I'm starting from an 82-residue minibinder, a small protein built of three helices, aimed at the large ribosomal subunit protein uL23 from Roseiflexus castenholzii. In the ribosome, uL23 sits near the mouth of the tunnel where new protein chains emerge. The sequence used may be only one domain of it.

Target sequence: MNAHQIIIRPLITEKNTNLMRFNKYSFEVDRNATKQQIKRAIEEIFSVRVTAVHTMNVRGKLRRRGRQYGYTPDWKKAIVTLAEGDRIDLFEGA

Starting design: DIDERELYIIRVKMMALALYLEEVKDISLENIEKGLKVIKKMLSKAREYNKKHPKSKFAIKVISELENLLKKYEKAYKEKAQ

Here is the predicted structure of the unmutated complex.
């Protein structure tokens, strides 16, 4: 499974907006991705060293679509910790 | 040369830059300027890929999203620079 298939999107909230300070970064990942696959994918995409990966299942939410109701799908969240001195630099060019 | 894998990497970085602008309340002018430079470089690379793959729906989508993000960063720059 390729890195772009494993890492679906970054997650940034008010709680984790200080990404550079805490060396911890959150991502939505493929439901079937293992911690090792997630580690490799982040290291490849961002050219960083990952020291820890925590994963959790997030339950889908009940959402109203006008006159209809449905649940969003359950999804997998990963929180990765980078090695000391490494950070994801949003402003480094691709 | 950019390939499809690098285009996916660009998309992930683009999403991070969009969320950064939206969620960080005290973004500095310096970081807005840095964001503008990165977005323009990614857009140039995505357009280069699209030239070689004109029917790629993914490339067209990424380019459109990058253009929208560029507008948002340019607006933020103007507001902060005043």

How does the starting design sit? The model can't say with any confidence. It gives no trustworthy placement on the target, so no contact can be credited to any residue yet. Everything below, structures and changes in binding alike, is what a computational model predicts; none of it was observed in an experiment. Each variant is compared with the current lead, which at first is this starting design.

### Tyrosine 8 to histidine

Tyr8 is on helix 1 of the binder. The substitution trades a large phenol ring for a smaller, more polar aromatic ring. With no reliable placement, the old residue's contacts are unknown.

Tyrosine 8 to histidine is predicted to render the binder neither more nor less potent at binding the target, to within a small margin. The starting design stays the lead. The variant has no trustworthy placement either, so contacts can't explain the result.

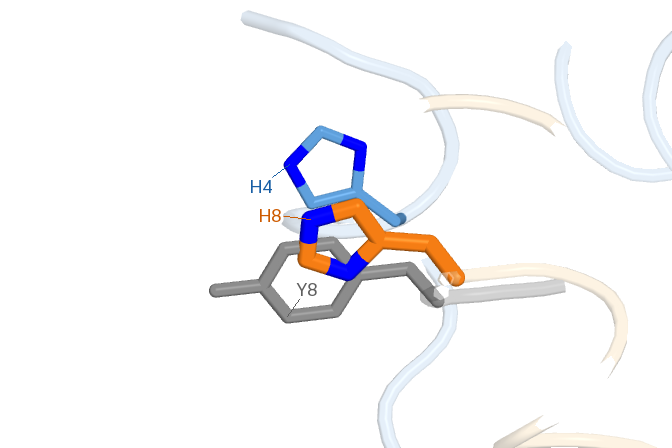
Tyrosine 8 to histidine on the binder, with the old side chain in gray, the new one in orange and the target's His4 in blue. Dashes in these pictures mark polar contacts in a single prediction; the description keeps to bonds found in a majority of the models.

### Arginine 5 to methionine, tyrosine 20 to tryptophan, asparagine 31 to glycine

Three substitutions go in together. Arg5 and Tyr20 are on helix 1, and Asn31 is on helix 2. One swap removes a positive charge, one enlarges an aromatic ring, and one strips a side chain away entirely. What the old residues touch is again unknown.

The predicted effect of the trio on binding is negative, so the starting design remains the lead. There is still no dependable placement, and nothing here says which substitution is to blame. Glycine does tend to loosen helices, but that is only one candidate.

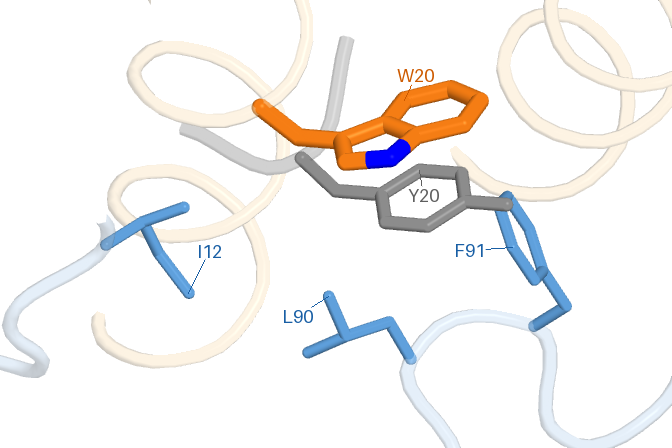
Tyrosine 20 to tryptophan, with the target's Ile12, Leu90 and Phe91.

### Asparagine 31 to threonine

This variant changes only Asn31 on helix 2, swapping its amide for a compact side chain with a hydroxyl and a methyl group. The old contacts remain unknown.

Following asparagine 31 to threonine, this binder is predicted to bind the target about as strongly as before. The lead doesn't change. With no confident placement before or after, the contacts offer no explanation.

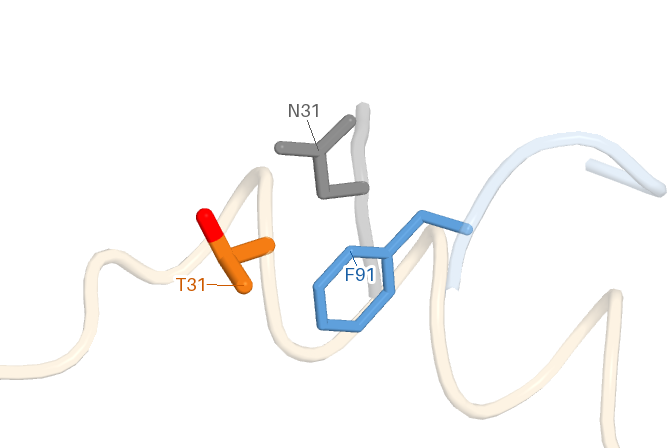
Asparagine 31 to threonine, with the target's Phe91.

### Isoleucine 9 to lysine

Ile9 is on helix 1, one position after Tyr8. The substitution replaces a greasy, branched side chain with a long one that ends in a positive charge. What Ile9 touches can't be said.

Isoleucine 9 to lysine is predicted to render the binder far more potent at binding the target. It becomes the current lead, and Lys9 is carried forward. The model now places the binder with confidence, with Lys9 lying against the target's Glu44 and Ile45. A plausible reason is that a long chain with a polar end suits a spot where an acidic residue sits next to a greasy one.

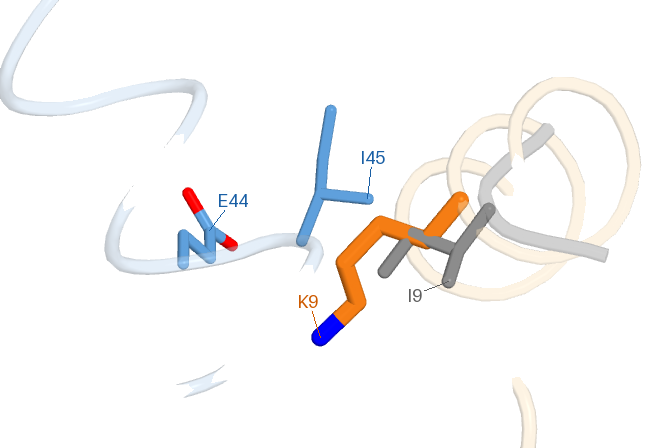
Isoleucine 9 to lysine, with the target's Glu44 and Ile45.

### Lysine 9 to tyrosine, lysine 37 to isoleucine

In the current lead, Lys9 rests on the target's Glu44 and Ile45, while Lys37 on helix 2 rests on the target's Ala94. Both lysines are replaced, one by an aromatic residue and one by an aliphatic residue.

The predicted effect of this pair on binding is positive. The variant becomes the current lead, with Tyr9 and Ile37 both carried forward. Tyr9 keeps its predecessor's contacts and adds a hydrogen bond to the target's Glu44, and Ile37 still packs against Ala94. Elsewhere, the binder's Tyr8 gains packing and a hydrogen bond at the target's Asn2, Val12 gains packing on Ile7, and Arg5 loses a salt bridge with Glu44. Tyr9 may help by pairing a broad ring with a polar hydroxyl, but the two substitutions aren't separated here.

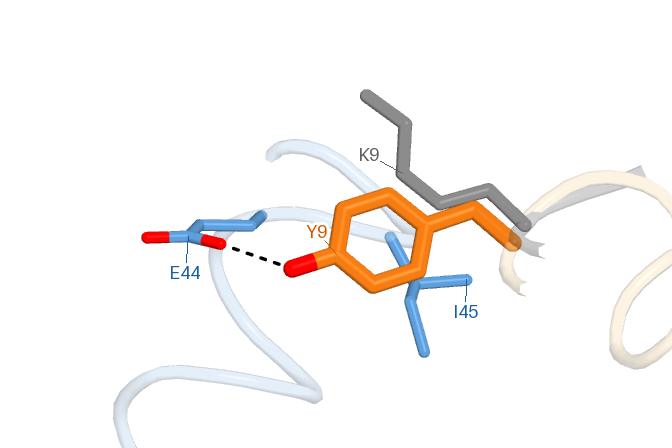
Lysine 9 to tyrosine, with the target's Glu44 and Ile45.

### Tyrosine 20 to tryptophan

Tyr20, on helix 1, packs on the target's Leu90 and Phe91. The substitution puts in a bulkier double ring with no hydroxyl, this time on its own.

Following tyrosine 20 to tryptophan, this binder is predicted to bind the target more weakly, and the lead stays put. Trp20 still packs on Leu90 and Phe91, and the binder's Ala16 picks up Leu90. However, Tyr8 loses its contacts with the target's Asn2 and Gln5. Since the local contacts survive, the likelier problem is that the larger ring fits less comfortably.

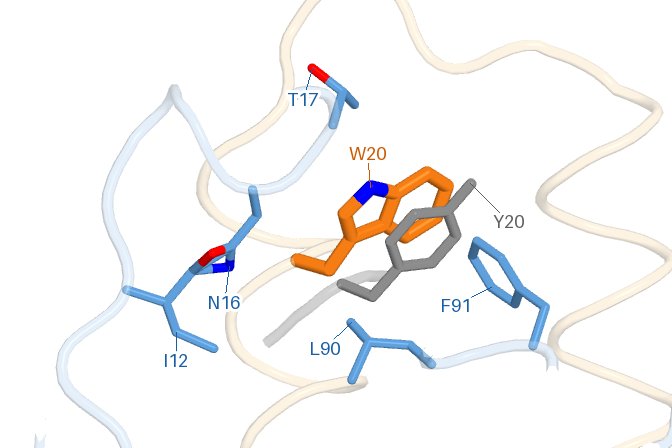
Tyrosine 20 to tryptophan, with the target's Ile12, Asn16, Thr17, Leu90 and Phe91.

### Valine 12 to isoleucine, lysine 25 to proline

Val12 is on helix 1 and packs on the target's Ile7, Ile45 and Phe46. Lys25 is in the loop after that helix and has no lasting contact with the target. The first substitution adds one carbon; the second puts in a rigid residue.

The pair is predicted to render the binder less potent at binding the target, so neither is kept. Ile12 holds on to Ile7 only, and Pro25 touches nothing steadily. Tyr8 loses the target's Asn2 and Gln5. In return, Arg5 forms a salt bridge with Glu44, Lys13 packs on Phe46 and Lys41 packs on Gly93. This variant alone can't tell us which substitution matters.

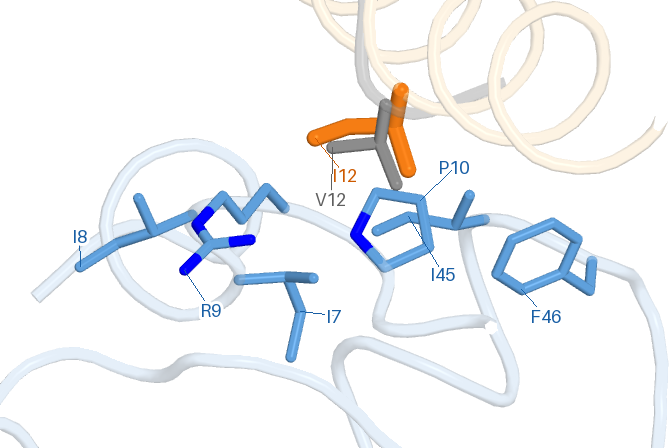
Valine 12 to isoleucine, with the target's Ile7, Ile8, Arg9, Pro10, Ile45 and Phe46.

### Valine 12 to isoleucine

Here is the same helix 1 substitution by itself. Val12 in the current lead still packs on the target's Ile7, Ile45 and Phe46.

The predicted effect of valine 12 to isoleucine on binding is negative, and Val12 stays in the lead. Ile12 again keeps only Ile7. Tyr9 gains packing on the target's Ala3, while Tyr8 loses Asn2 and Gln5. Both side chains are greasy, so the likely issue is size: in this background, the extra carbon seems to settle poorly.

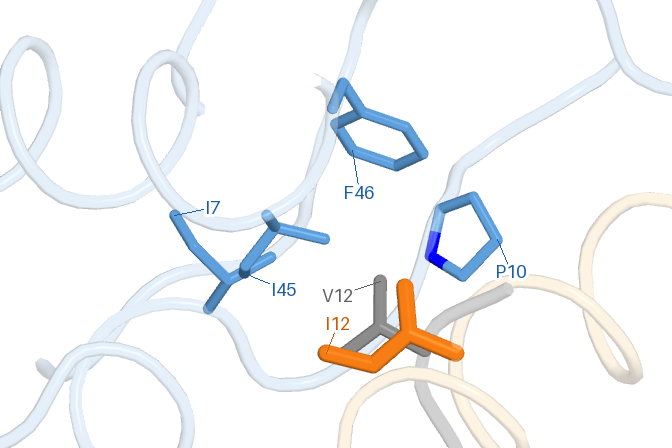
Valine 12 to isoleucine, with the target's Ile7, Pro10, Ile45 and Phe46.

### Valine 12 to isoleucine, phenylalanine 58 to tyrosine

The Val12 substitution now comes with a second one on helix 3. Val12 has the three contacts described above. Phe58 has no steady contact with the target, and its change simply adds a hydroxyl to the ring.

Following these two substitutions, this binder is predicted to bind the target more weakly, and the lead is unchanged. Ile12 now packs on Phe46 only, and Tyr58 stays clear of the target. Tyr8 swaps its Asn2 contacts for a hydrogen bond to the backbone of the target's Ile7, and Lys13 gains Phe46. The loss resembles that of isoleucine 12 alone, so tyrosine 58 has no clear effect of its own.

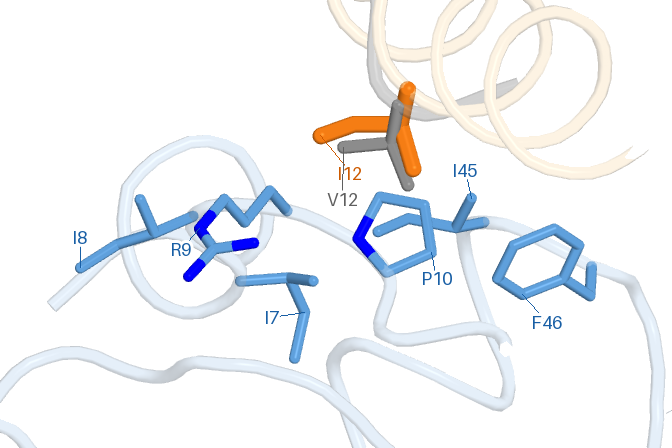
Valine 12 to isoleucine, with the target's Ile7, Ile8, Arg9, Pro10, Ile45 and Phe46.

### Tyrosine 9 to lysine, valine 12 to isoleucine, lysine 45 to glutamine

Tyr9 packs on the target's Glu44 and Ile45 and hydrogen-bonds to Glu44. Val12 packs on Ile7, Ile45 and Phe46. Lys45, on helix 2, has no steady target contact, and its substitution removes a positive charge.

The trio is predicted to render the binder far less potent at binding the target, and none of it is kept. Lys9 actually looks busy, with packing on Glu44 and Ile45, a salt bridge to Glu44 and a hydrogen bond to that residue's backbone. Arg5 regains its own salt bridge with Glu44. Ile12, though, only grazes its neighbors, and Tyr8 loses Asn2 and Gln5. The added charge pairing evidently doesn't make up for the rest.

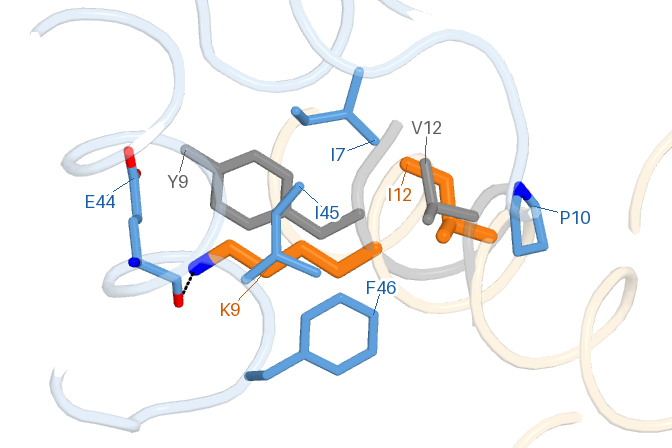
Valine 12 to isoleucine and tyrosine 9 to lysine, with the target's Ile7, Pro10, Glu44, Ile45 and Phe46.

### Tyrosine 9 to lysine, valine 12 to isoleucine, phenylalanine 58 to tyrosine

This variant is the earlier isoleucine 12 and tyrosine 58 pair with lysine 9 added. The old residues' contacts are as before: Tyr9 on Glu44 and Ile45, Val12 on Ile7, Ile45 and Phe46, and Phe58 on nothing steady.

The predicted effect of the three on binding is strongly negative, and the lead stands. Lys9 packs on Glu44 and Ile45 and forms a salt bridge with Glu44, while Ile12 makes only glancing contacts. Tyr8 loses Asn2, Lys13 loses a hydrogen bond to the backbone of the target's Ile45, and Ala16 gains Leu90. The same pair without lysine 9 shows a smaller loss, which suggests that the tyrosine's ring is worth more here than the lysine's charge.

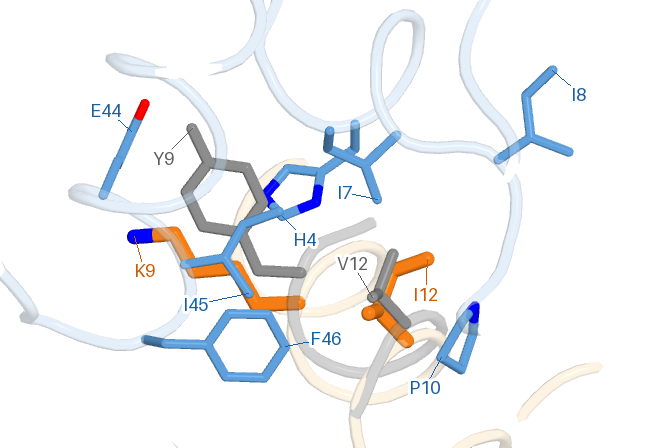
Valine 12 to isoleucine and tyrosine 9 to lysine, with the target's His4, Ile7, Ile8, Pro10, Glu44, Ile45 and Phe46.

### Leucine 19 to phenylalanine

Leu19, on helix 1, packs on the target's Pro10 and Ile12. The substitution keeps the side chain greasy but makes it a larger, flat ring.

Following leucine 19 to phenylalanine, this binder is predicted to bind the target much more weakly, so Leu19 stays. Phe19 keeps Ile12 and reaches the target's Met20, but gives up Pro10. Tyr8 also loses Asn2. The ring is probably too big for the space that leucine fills.

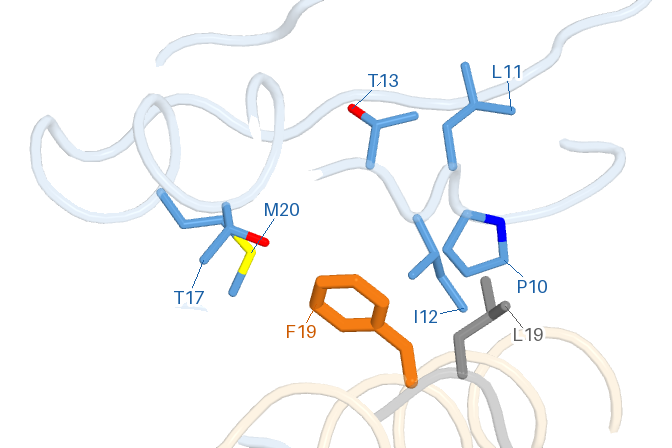
Leucine 19 to phenylalanine, with the target's Pro10, Leu11, Ile12, Thr13, Thr17 and Met20.

### Valine 12 to isoleucine, glycine 35 to alanine, methionine 42 to arginine

Val12 has its usual contacts with Ile7, Ile45 and Phe46. Gly35, on helix 2, only brushes the target's Phe91, and Met42, further along that helix, has no steady contact.

The trio is predicted to render the binder more potent at binding the target. It becomes the current lead, carrying Ile12, Ala35 and Arg42 forward. Ile12 packs on Ile7 only, Ala35 now packs on Phe91, and Arg42 lightly touches Leu90 and Glu92. Arg5 gains a salt bridge with Glu44, Lys13 gains Phe46, and Tyr8 trades Asn2 for a hydrogen bond to Ile7's backbone. Isoleucine 12 alone is unfavorable in the previous lead, so the gain more likely involves the helix 2 substitutions, though their shares can't be split.

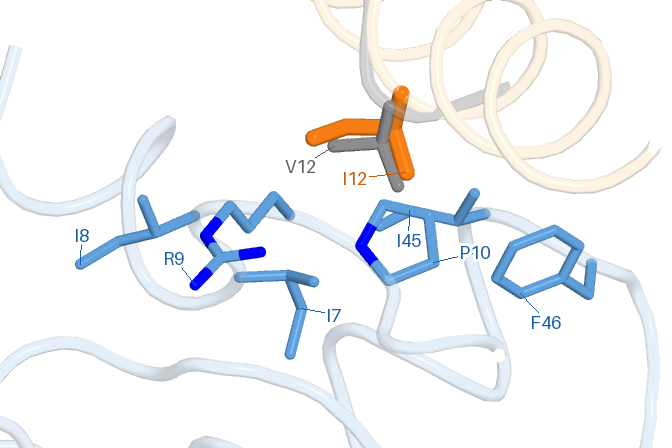
Valine 12 to isoleucine, with the target's Ile7, Ile8, Arg9, Pro10, Ile45 and Phe46.

### Lysine 45 to glutamine

Lys45 is on helix 2 and has no steady contact with the target. Glutamine is shorter and uncharged.

The predicted effect of lysine 45 to glutamine on binding is positive, and the variant becomes the current lead with Gln45 carried forward. Gln45 doesn't touch the target either. The shifts are elsewhere: Tyr9 gains Ala3, Ile12 gains His4 and Glu23 gains Thr13, while Tyr8 loses Gln5 and its hydrogen bond to Ile7's backbone, and Val38 loses Ala94. These contacts don't really explain the improvement.

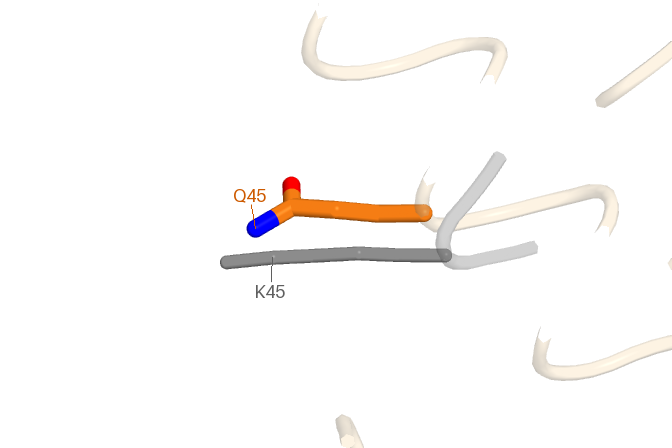
Lysine 45 to glutamine, with no target residue close enough to be drawn.

### Tyrosine 8 to glutamate

In the current lead, Tyr8 packs on the target's His4. The substitution replaces its ring with a shorter, negatively charged chain.

Following tyrosine 8 to glutamate, this binder is predicted to bind the target more weakly, and Tyr8 remains. Glu8 still packs on His4. Farther away, Glu23 loses Thr13, Val38 swaps Glu92 for Ala94, and Arg42 loses its salt bridge with Glu92. The missing aromatic surface against His4 is a reasonable suspect.

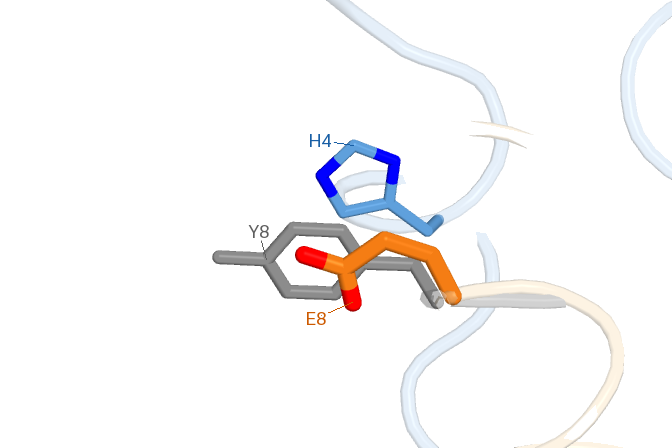
Tyrosine 8 to glutamate, with the target's His4.

### Leucine 19 to threonine, valine 24 to tyrosine

Leu19 packs on the target's Pro10 and Ile12. Val24, in the loop after helix 1, barely reaches Thr17. One substitution shrinks a greasy contact and makes it more polar; the other adds a large ring.

The pair is predicted to render the binder less potent at binding the target, so the lead holds. Tyr24 makes a good show of contacts, packing on Ile12, Thr13, Glu14 and Thr17, and the backbone of the binder's Lys25 hydrogen-bonds to Glu14. Thr19, however, keeps only Ile12. Losing greasy surface at position 19 may outweigh the new contacts, but the pair isn't separated.

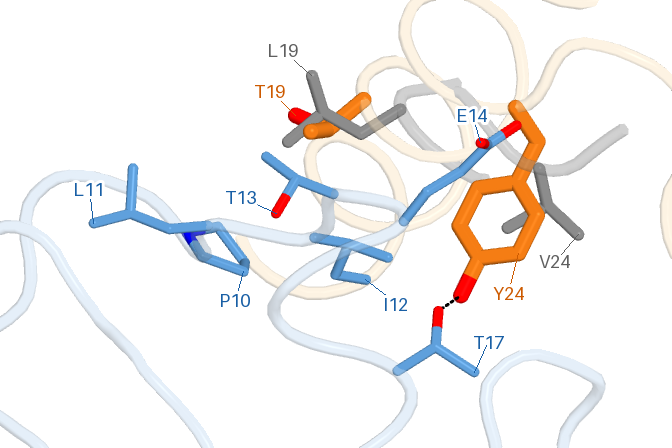
Valine 24 to tyrosine and leucine 19 to threonine, with the target's Pro10, Leu11, Ile12, Thr13, Glu14 and Thr17.

### Tyrosine 9 to glutamine, isoleucine 12 to valine, asparagine 31 to isoleucine

Tyr9 packs on the target's Ala3, Glu44 and Ile45 and hydrogen-bonds to Glu44. Ile12 packs on His4, and Asn31 packs on Phe91.

The predicted effect of the three on binding is negative, and none is carried forward. Gln9 keeps the hydrogen bond and loses Ala3, Val12 moves to Ile45 and Phe46, and Ile31 stays on Phe91. Arg5 gains His4, Tyr8 gains Gln5 and Lys13 gains a salt bridge with Glu92, but Leu17 loses Leu90, Ala35 loses Phe91 and Val38 loses Glu92. Glutamine offers less surface than tyrosine, which may contribute, but no single substitution can be blamed.

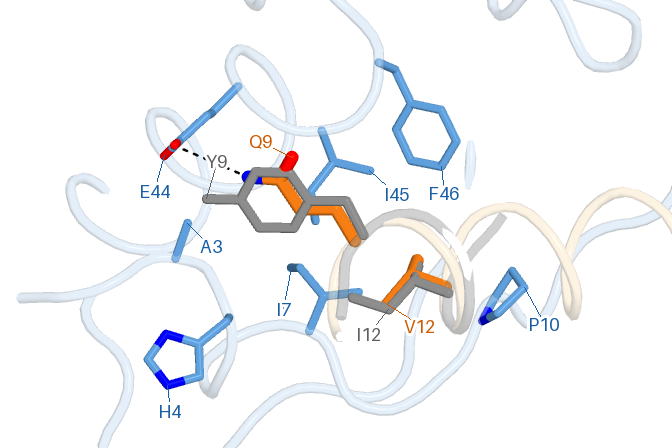
Tyrosine 9 to glutamine and isoleucine 12 to valine, with the target's Ala3, His4, Ile7, Pro10, Glu44, Ile45 and Phe46.

### Arginine 5 to glutamate

Arg5, near the start of helix 1, only just reaches the target's Glu44. The substitution reverses its charge.

Following arginine 5 to glutamate, this binder is predicted to bind the target about as strongly as before, and the lead keeps Arg5. Glu5 puts a negative charge near the target's own negative Glu44, which ought to be unhelpful. The original contact is probably too slight for the reversal to cost much.

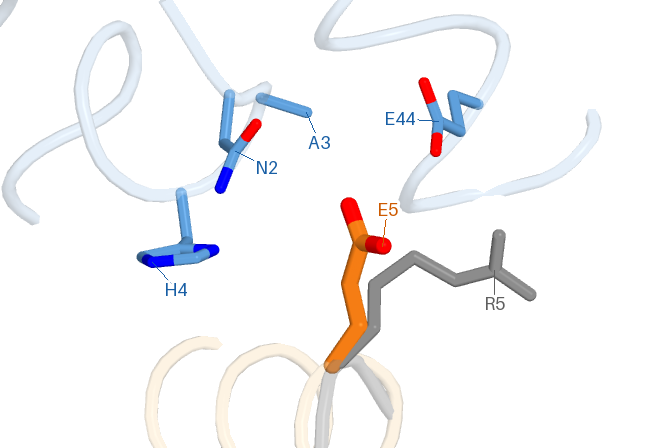
Arginine 5 to glutamate, with the target's Asn2, Ala3, His4 and Glu44.

### Tyrosine 8 to lysine

Tyr8 packs on the target's His4. The substitution gives up the ring for a long, flexible, positively charged chain.

Tyrosine 8 to lysine is predicted to render the binder far less potent at binding the target, and the lead is unchanged. Lys8 packs on His4 and even gains a hydrogen bond to it. That bond apparently doesn't replace what the aromatic ring provides.

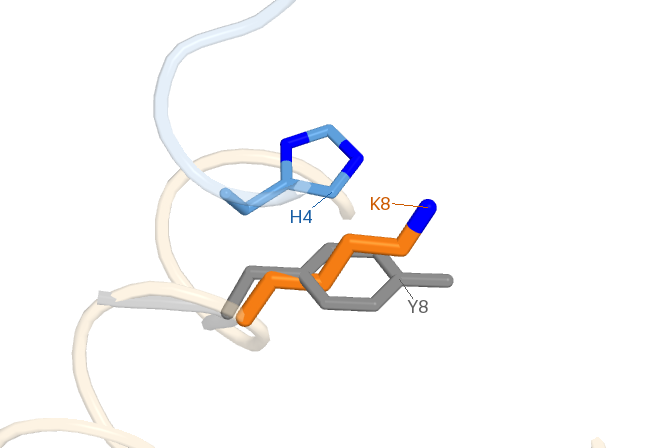
Tyrosine 8 to lysine, with the target's His4.

### The overall best, and what this target wants

The best design overall is the lysine 45 to glutamine variant, predicted to bind far better than the starting design. It carries Tyr9, Ile12, Ala35, Ile37, Arg42 and Gln45, and the model places it with confidence.

Final design: DIDERELYYIRIKMMALALYLEEVKDISLENIEKALIVIKKRLSQAREYNKKHPKSKFAIKVISELENLLKKYEKAYKEKAQ

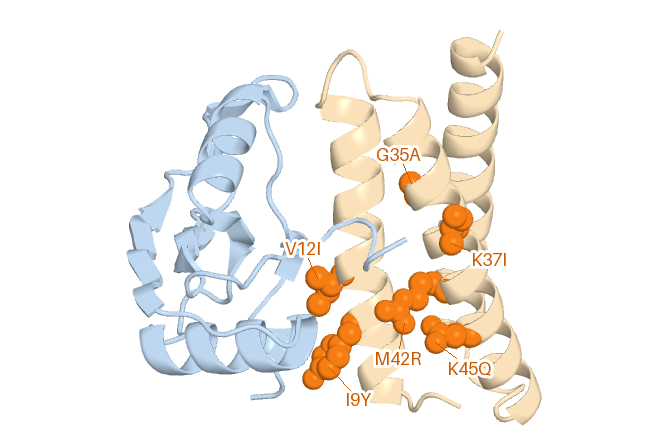
The whole final complex, with the target in pale blue, the binder in pale orange and the side chains that differ from the start as orange spheres.

The predictions favor a binder that lays helix 1 across the target's His4 to Ile12 stretch and its Glu44 to Phe46 segment, while helix 2 covers the tail end from Leu90 to Ala94.

On helix 1, position 8 favors an aromatic residue against His4; glutamate and lysine both lose out there once the placement is confident. Position 9 favors tyrosine, which combines ring packing with a hydrogen bond to Glu44. Lysine is a big step up from isoleucine, yet looks inferior to tyrosine, and glutamine appears only in a losing combination. Position 19 wants leucine: phenylalanine costs a lot, and threonine sits in a weaker pair. Position 20 wants tyrosine over tryptophan against Leu90 and Phe91. Position 12 needs a mid-sized greasy residue, but the choice between valine and isoleucine depends on the background. Position 5 tolerates even a reversed charge.

On helix 2, small or greasy residues at 35, 37 and 38 suit Phe91, Ala94 and their surroundings, and Arg42 can pair with the acidic Glu92. The substitutions at 35, 37 and 42 were never tested alone, so their individual value remains uncertain. Glutamine 45 helps without touching the target, for reasons the contacts don't show.

What to avoid, as far as these predictions go, is trading well-fitted rings and greasy side chains for charge, or for sheer bulk. Several losing variants gain hydrogen bonds, salt bridges or packing, so a longer list of contacts is no guarantee of stronger predicted binding.